Client: The target is a putative pre-16S rRNA nuclease, possibly just one domain of it: MRPRPCSILSLDVGRRRIGLAGCDALGISVTPLAALRRGRFDADLVVLQAHCCERSVQGLVVGLPLDAAGQPTAQAEHCQRYGLRLAAALDLPLAWVNEHSSTWAAGEQFGLKGDRSGRLDSAAAALLLEQWLAEGPELKPAQQTASRSGAGAGDGGS

My starting design is an 84-residue minibinder: HEKTVEEQWEEFQEYEREFVTPITQFLKDYKADLAAARAEGKSPGEIAKAEAGIAAIEGMKERTLERYAEKGREIIAEYERQRQ

In silico complex, binder last:
Amino acid sequence: MRPRPCSILSLDVGRRRIGLAGCDALGISVTPLAALRRGRFDADLVVLQAHCCERSVQGLVVGLPLDAAGQPTAQAEHCQRYGLRLAAALDLPLAWVNEHSSTWAAGEQFGLKGDRSGRLDSAAAALLLEQWLAEGPELKPAQQTASRSGAGAGDGGS
Amino acid sequence: HEKTVEEQWEEFQEYEREFVTPITQFLKDYKADLAAARAEGKSPGEIAKAEAGIAAIEGMKERTLERYAEKGREIIAEYERQRQ
């Protein structure tokens, strides 16, 4: 189910960093962006909101690390909570992309020792976004997504 | 309001700089990171992850270029269809 292209900010949410990527409104190009070093949510929101304003973002794509059976891992639950909080704060719809098919997830801190650029993290965010452009799922309004994710946050289901 | 083929072509010609150049710059910077990691003697596992990341983004760049080329061919085909 291929989504209608629009300007998206994608996030690969890690413990210390968030990889970021954006796309154009026509879905031709995906651009890795500078990763965000995580701090307090309020401070991070200011940075993320600035990206959304600058790029006229219309929705969020957030990666979910799922196990081989398609069930959320503990990391996926963290990503869900973060994505729902962010989508509500930005008043943007969001979609989840299973990181199962993009198995080299950024965010492993030991990839390049001393790497503070976060380029691996943002490369993962770019690949998640490219996957979303090809396959979806459709963006869901923040209220609808929050209700669905809240209901299924610990249980899974689709 | 539908855009004419000429308007579509003008917009298309402006897209490469805005859409492809940022990926190319990201790859340049990422390759510089890899070169620095090799010079510093980073572990083989660390090097392999950076190599995989670069290869993945190179693949994405190639796919972006193909989408751009396909859009260009669509515009040209529409122009020719209108002229018969």

How does it sit on the target?

Consultant: The complexes here are computer models, so both structures and outcomes are predicted, not measured. The binder uses two helices. Along helix 1, Tyr15 meets target Leu26, Phe19 hydrogen-bonds through the backbone to target Ser29, and Phe26 lies among target Pro32, Arg119 and Ser122. Binder Asp29, Tyr30 and Asp33 gather around that same arginine. On helix 2, Met60 rests against target Val30, Pro32, Ala126 and Glu130, while binder Arg63 and Arg67 form salt bridges with that glutamate.

Client: What does D29H do in helix 1?

Consultant: It is predicted to be neutral. Histidine lies against target Arg119 as aspartate does, suggesting that a negative charge here is dispensable in this design. The start remains the incumbent, the best design so far and the basis for the next variant.

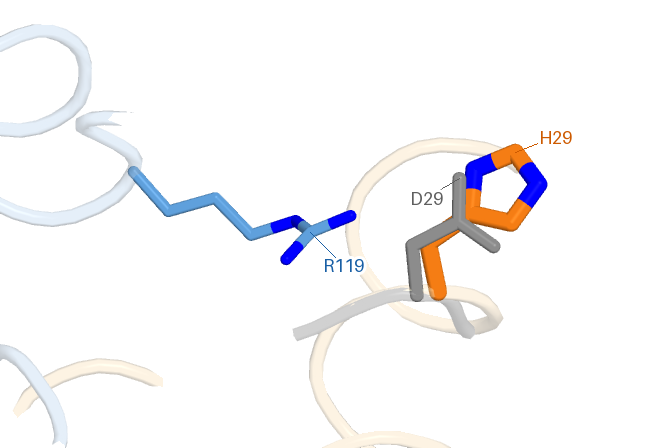
D29H beside target Arg119, with the old side chain gray, the new one orange and the target blue. The close-ups each come from a single predicted structure, whose polar contacts are dashed; the description keeps to bonds found in a majority of the models.

Client: And A50L, in helix 2?

Consultant: This variant is more likely to bind, by the model, and becomes the incumbent. Neither alanine nor leucine touches the target steadily. Elsewhere, binder Phe19 gains target Val30 and binder Ile23 gains target Pro32, while other contacts drop away, including binder Glu46 with target Leu112. The larger side chain may alter how the helices settle, but no direct contact explains the gain.

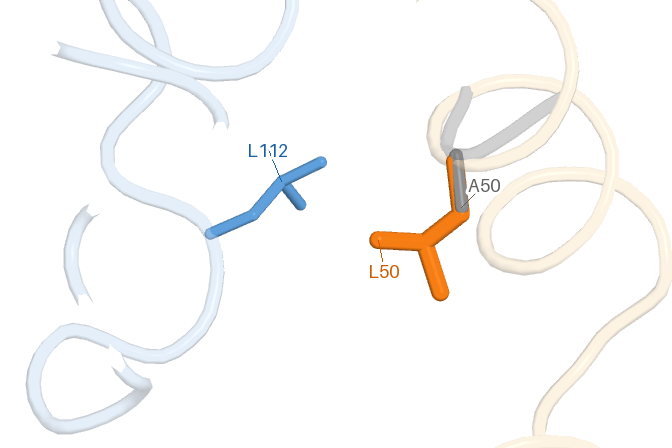
A50L shown with target Leu112.

Client: What about D33T together with A56F?

Consultant: The pair is predicted to be strongly deleterious. In the incumbent, Asp33 makes a hydrogen bond to target Ser117 and a salt bridge to target Arg119, and Ala56 in helix 2 touches target Leu127. The variant cannot be placed reliably on the target. Lost charge pairing or crowding by phenylalanine could be responsible, and the two cannot be separated.

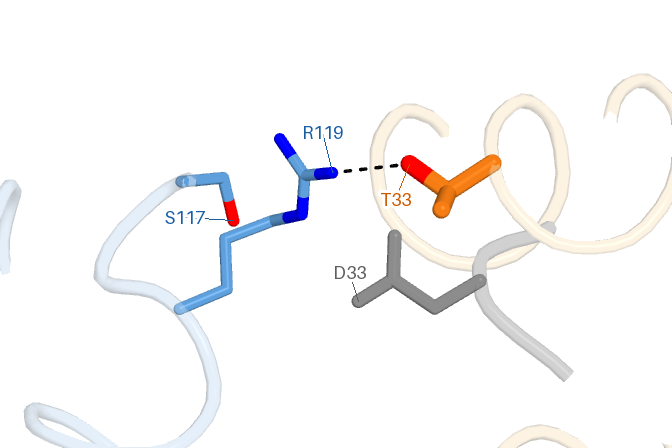
D33T shown with target Ser117 and Arg119.

Client: How does K71Y fare, farther along helix 2?

Consultant: By the model, it is about as likely to bind as the incumbent, which stays. Lysine touches Ile28 in a target loop, and tyrosine reaches target Leu26 as well. A ring is a reasonable partner for these nonpolar residues, but with other contacts coming and going, it brings no net advantage.

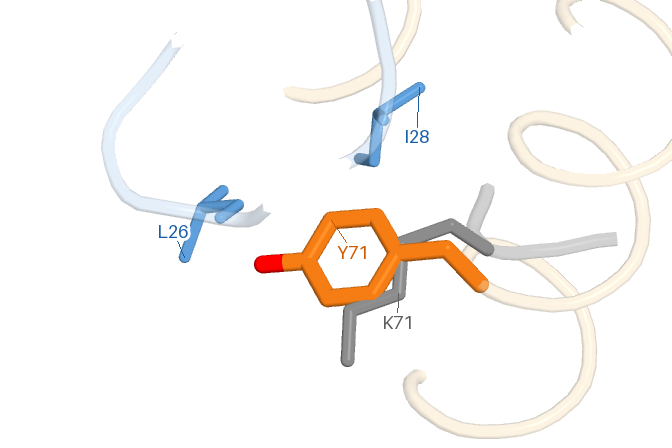
K71Y shown with target Leu26 and Ile28.

Client: Suppose the substitution is D33Y alone?

Consultant: The model makes that variant much less likely to bind. Aspartate's links to target Ser117 and Arg119 disappear. Tyrosine instead leans on target Leu112 and hydrogen-bonds to the backbone of target Gly111, Leu112 and Lys113, while binder Tyr30 loses the arginine. In this background, the new loop contacts apparently cannot make up for the looser hold on Arg119.

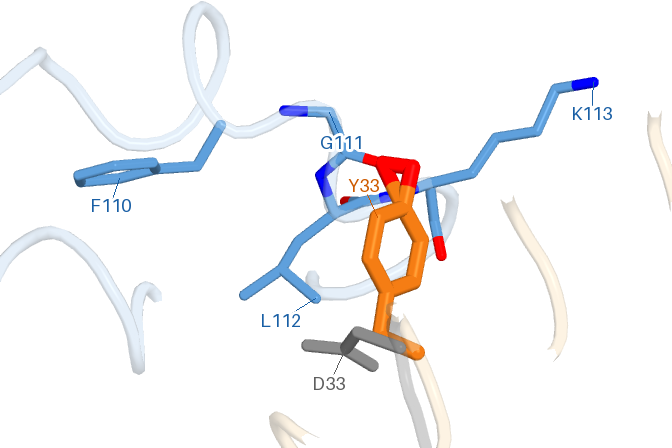
D33Y with target Phe110, Gly111, Leu112 and Lys113, the old binder overlaid on the new pose.

Client: What happens with F19V and K71I?

Consultant: Together they are predicted to be deleterious, so neither is kept. Binder Phe19 spans target Ser29 and Val30, whereas the shorter valine reaches only the serine. Isoleucine preserves lysine's contact with target Ile28. Reduced coverage of the target strand is a plausible cause, although neither substitution is isolated.

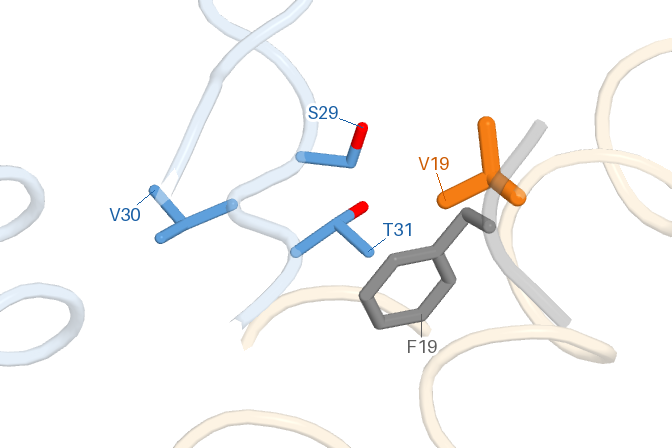
F19V shown with target Ser29, Val30 and Thr31.

Client: And M60K, in the middle of helix 2?

Consultant: Binding becomes far less likely, by the model. The incumbent's methionine fits between Val30 on a target strand and Ala126 and Glu130 on a target helix. With lysine, no dependable bound arrangement emerges. My inference is that this partly nonpolar site makes burying a charge costly, even with a glutamate nearby.

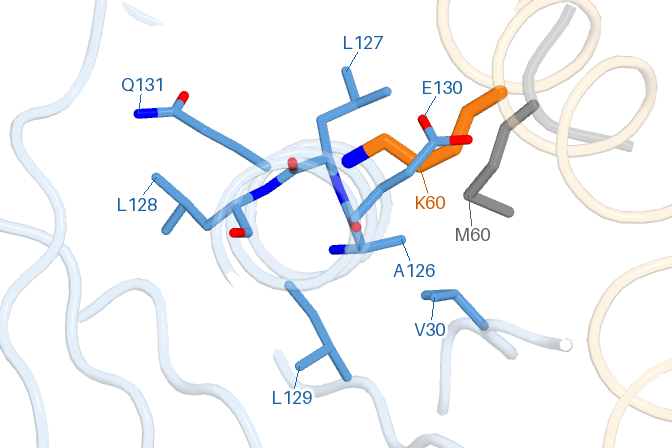
M60K overlaid on the earlier design's pose, with target residues including Val30, Ala126 and Glu130.

Client: Back in helix 1, what does D29T do?

Consultant: The prediction is deleterious. In this incumbent, Asp29 forms a salt bridge with target Arg119. Threonine keeps contact but offers only an uncharged hydrogen bond, and its branched side chain is generally less comfortable in a helix. Since histidine is tolerated in the starting design, shape or helix preference may matter alongside charge.

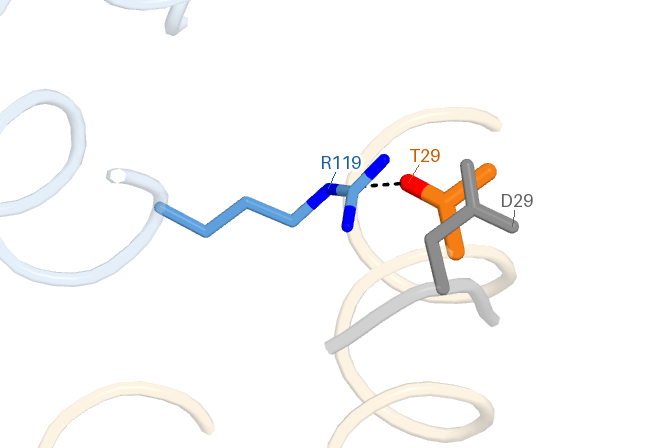
D29T shown with target Arg119.

Client: How about F26W, a turn earlier?

Consultant: It is predicted to be strongly deleterious. Tryptophan retains phenylalanine's contacts with target Pro32, Arg119 and Ser122 and adds Ala123. However, binder Ile23 loses the proline, and binder Asp33 no longer nestles against the arginine. The bigger ring may disturb its neighbors' fit, so touching more residues need not help.

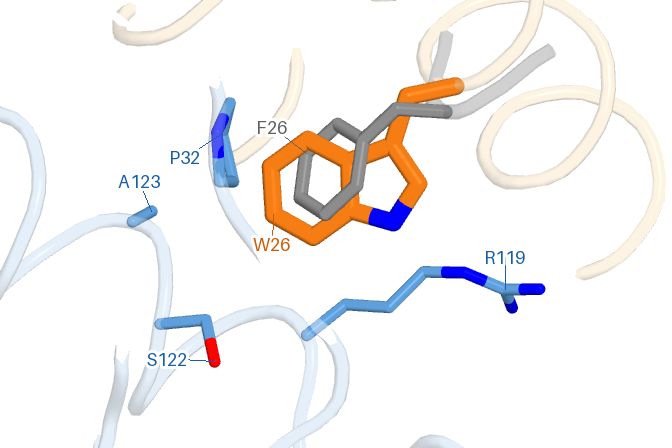
F26W among target Pro32, Arg119, Ser122 and Ala123.

Client: And F26Y at the same position?

Consultant: That variant is less likely to bind, by the model, though the drop is smaller than with tryptophan. Tyrosine keeps target Pro32 and Arg119 and hydrogen-bonds to the arginine's backbone, but it loses target Ser122, and binder Asp29 loses its salt bridge. Both results suggest a site fitted to phenylalanine. The incumbent still carries only A50L.

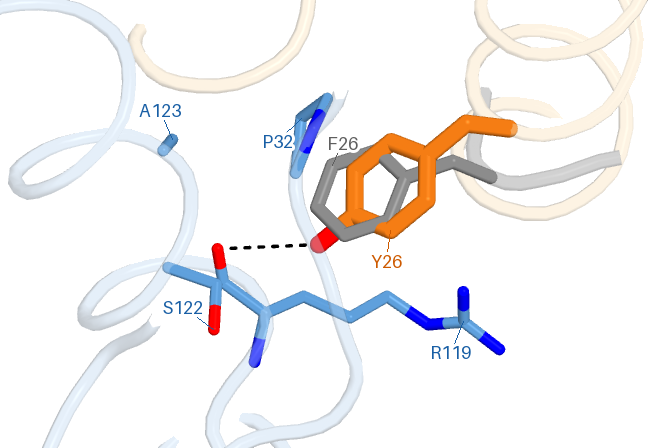
F26Y among target Pro32, Arg119, Ser122 and Ala123.

Client: What does Y30L do, also in helix 1?

Consultant: It is predicted to be beneficial and joins A50L in the incumbent. Tyrosine touches target Arg119, Leu120 and Ala123, and leucine keeps the first two. Binder Leu50 now reaches target Leu112 and Leu120, and binder Glu46 regains Leu112, although binder Asp33 loses its hydrogen bond to target Ser117. The smaller side chain may let helix 2 close onto this nonpolar patch.

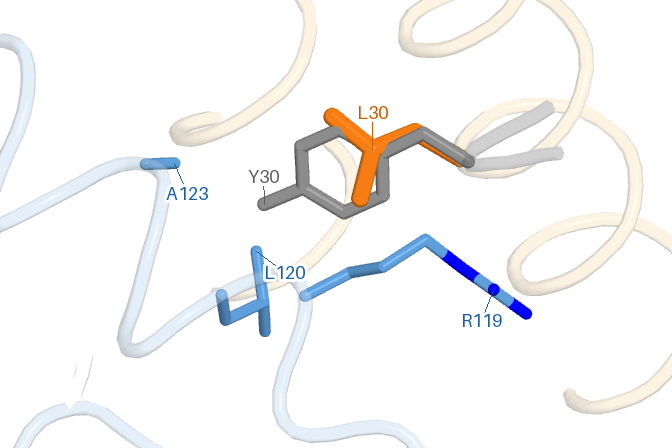
Y30L shown with target Arg119, Leu120 and Ala123.

Client: What if D29Q and D33Y come together?

Consultant: The combination is predicted to be neutral and is not carried forward. Glutamine keeps aspartate's contact with target Arg119 and adds a hydrogen bond. Tyrosine trades the salt bridge with that arginine for contact with target Asp115. The large penalty of D33Y alone is absent. Glutamine may compensate, but the background now includes binder Leu30 too, so the cause is unresolved.

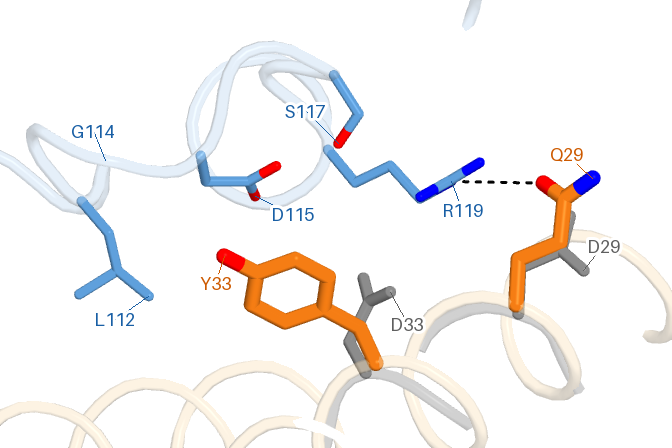
D29Q and D33Y with target residues including Asp115, Ser117 and Arg119.

Client: And I47V with G59A, both in helix 2?

Consultant: The modeled likelihood of binding is essentially unchanged, so the incumbent stands. Neither position has a lasting contact with the target, before or after. Binder Met60 picks up target Leu127 without evident benefit. That fits modest substitutions away from the interface.

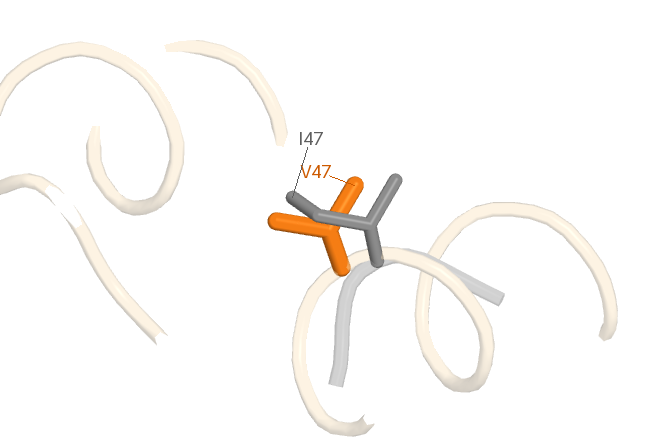
I47V, with no target residue near enough to be drawn.

Client: How does M60K fare alongside R63M?

Consultant: This variant is far less likely to bind, by the model. It replaces both the methionine lying against target Val30, Ala126 and Glu130 and an arginine paired with that glutamate. No trustworthy complex results. M60K is severely unfavorable by itself, so this says little about R63M.

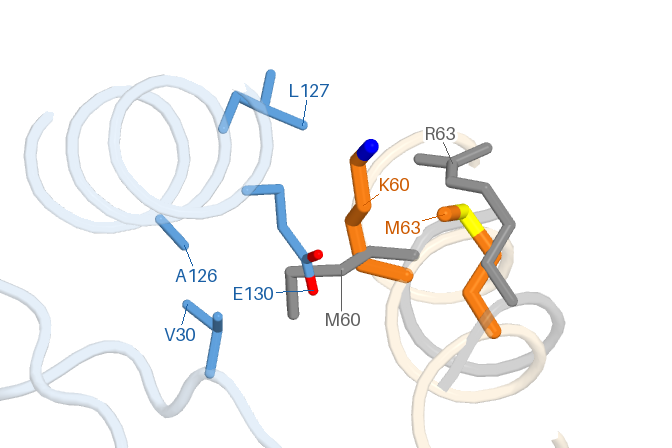
M60K and R63M with target Val30, Ala126, Leu127 and Glu130.

Client: What about F12S in helix 1 with R67K in helix 2?

Consultant: The pair is predicted to be beneficial, and both enter the incumbent. Binder Phe12 has no steady target contact, and serine only grazes target Leu26. Binder Arg67 hydrogen-bonds to the backbone of target Ile28 and pairs with target Glu130, whereas lysine merely brushes Ile28. Binder Thr64 gains contact with that isoleucine. These contacts do not readily explain the improvement, and neither substitution can take sole credit.

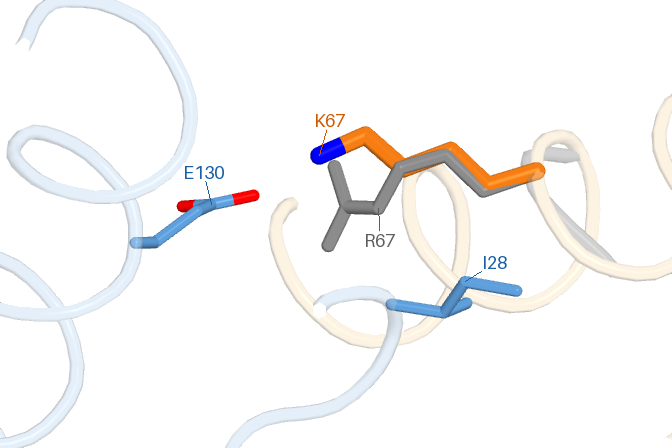
R67K shown with target Ile28 and Glu130.

Client: And E40L in helix 1, combined with M60K?

Consultant: Strongly deleterious is the prediction, so both are left out. Binder position 40 makes no steady target contact with either side chain. Lysine occupies methionine's place among target Val30, Ala126 and Glu130 and even hydrogen-bonds to the valine's backbone. Meanwhile, binder Tyr15 loses target Leu26 and binder Thr64 loses target Ile28. A cost for burying charge would fit every variant containing M60K.

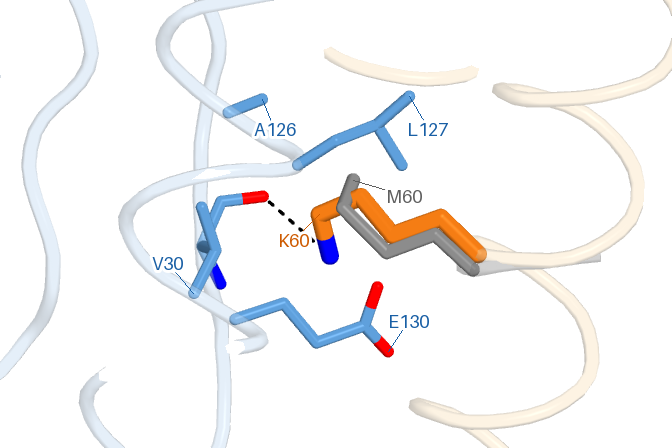
M60K among target Val30, Ala126, Leu127 and Glu130.

Client: Which design comes out best overall?

Consultant: The one carrying F12S, Y30L, A50L and R67K. By the model, it is far more likely to bind than the start, and its interface is predicted with confidence. Its sequence is: HEKTVEEQWEESQEYEREFVTPITQFLKDLKADLAAARAEGKSPGEIAKLEAGIAAIEGMKERTLEKYAEKGREIIAEYERQRQ

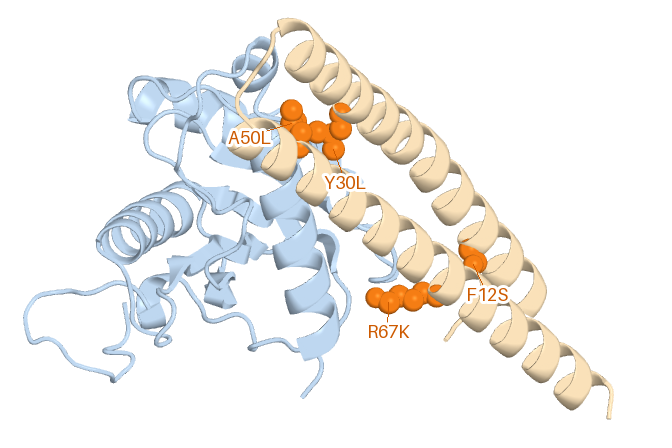
The whole final complex, with the target pale blue, the binder pale orange and side chains that differ from the start as orange spheres.

Client: So what does this target want from a binder?

Consultant: The predictions favor a nonpolar center, with binder Phe26 between target Pro32 and the helix bearing Arg119, and binder Met60 against target Val30 and Ala126. They favor leucines at binder positions 30 and 50, the first beside target Arg119 and the second on target Leu112 and Leu120. Binder Phe19 over target Ser29 and Val30, a small Ala56, and Ser12 with Lys67 are also preferred, though that evidence comes only from paired substitutions.

Around this center, the best design keeps polar partners for the target's charges: Asp29 and Asp33 for target Arg119, and Arg63 for target Glu130. The predictions argue against lysine at binder position 60, larger rings at 26 and threonine at 29. Replacing Asp33 is risky and depends on its neighbors. Above all, they favor side chains that fit together, since an added contact or hydrogen bond often brings no predicted gain.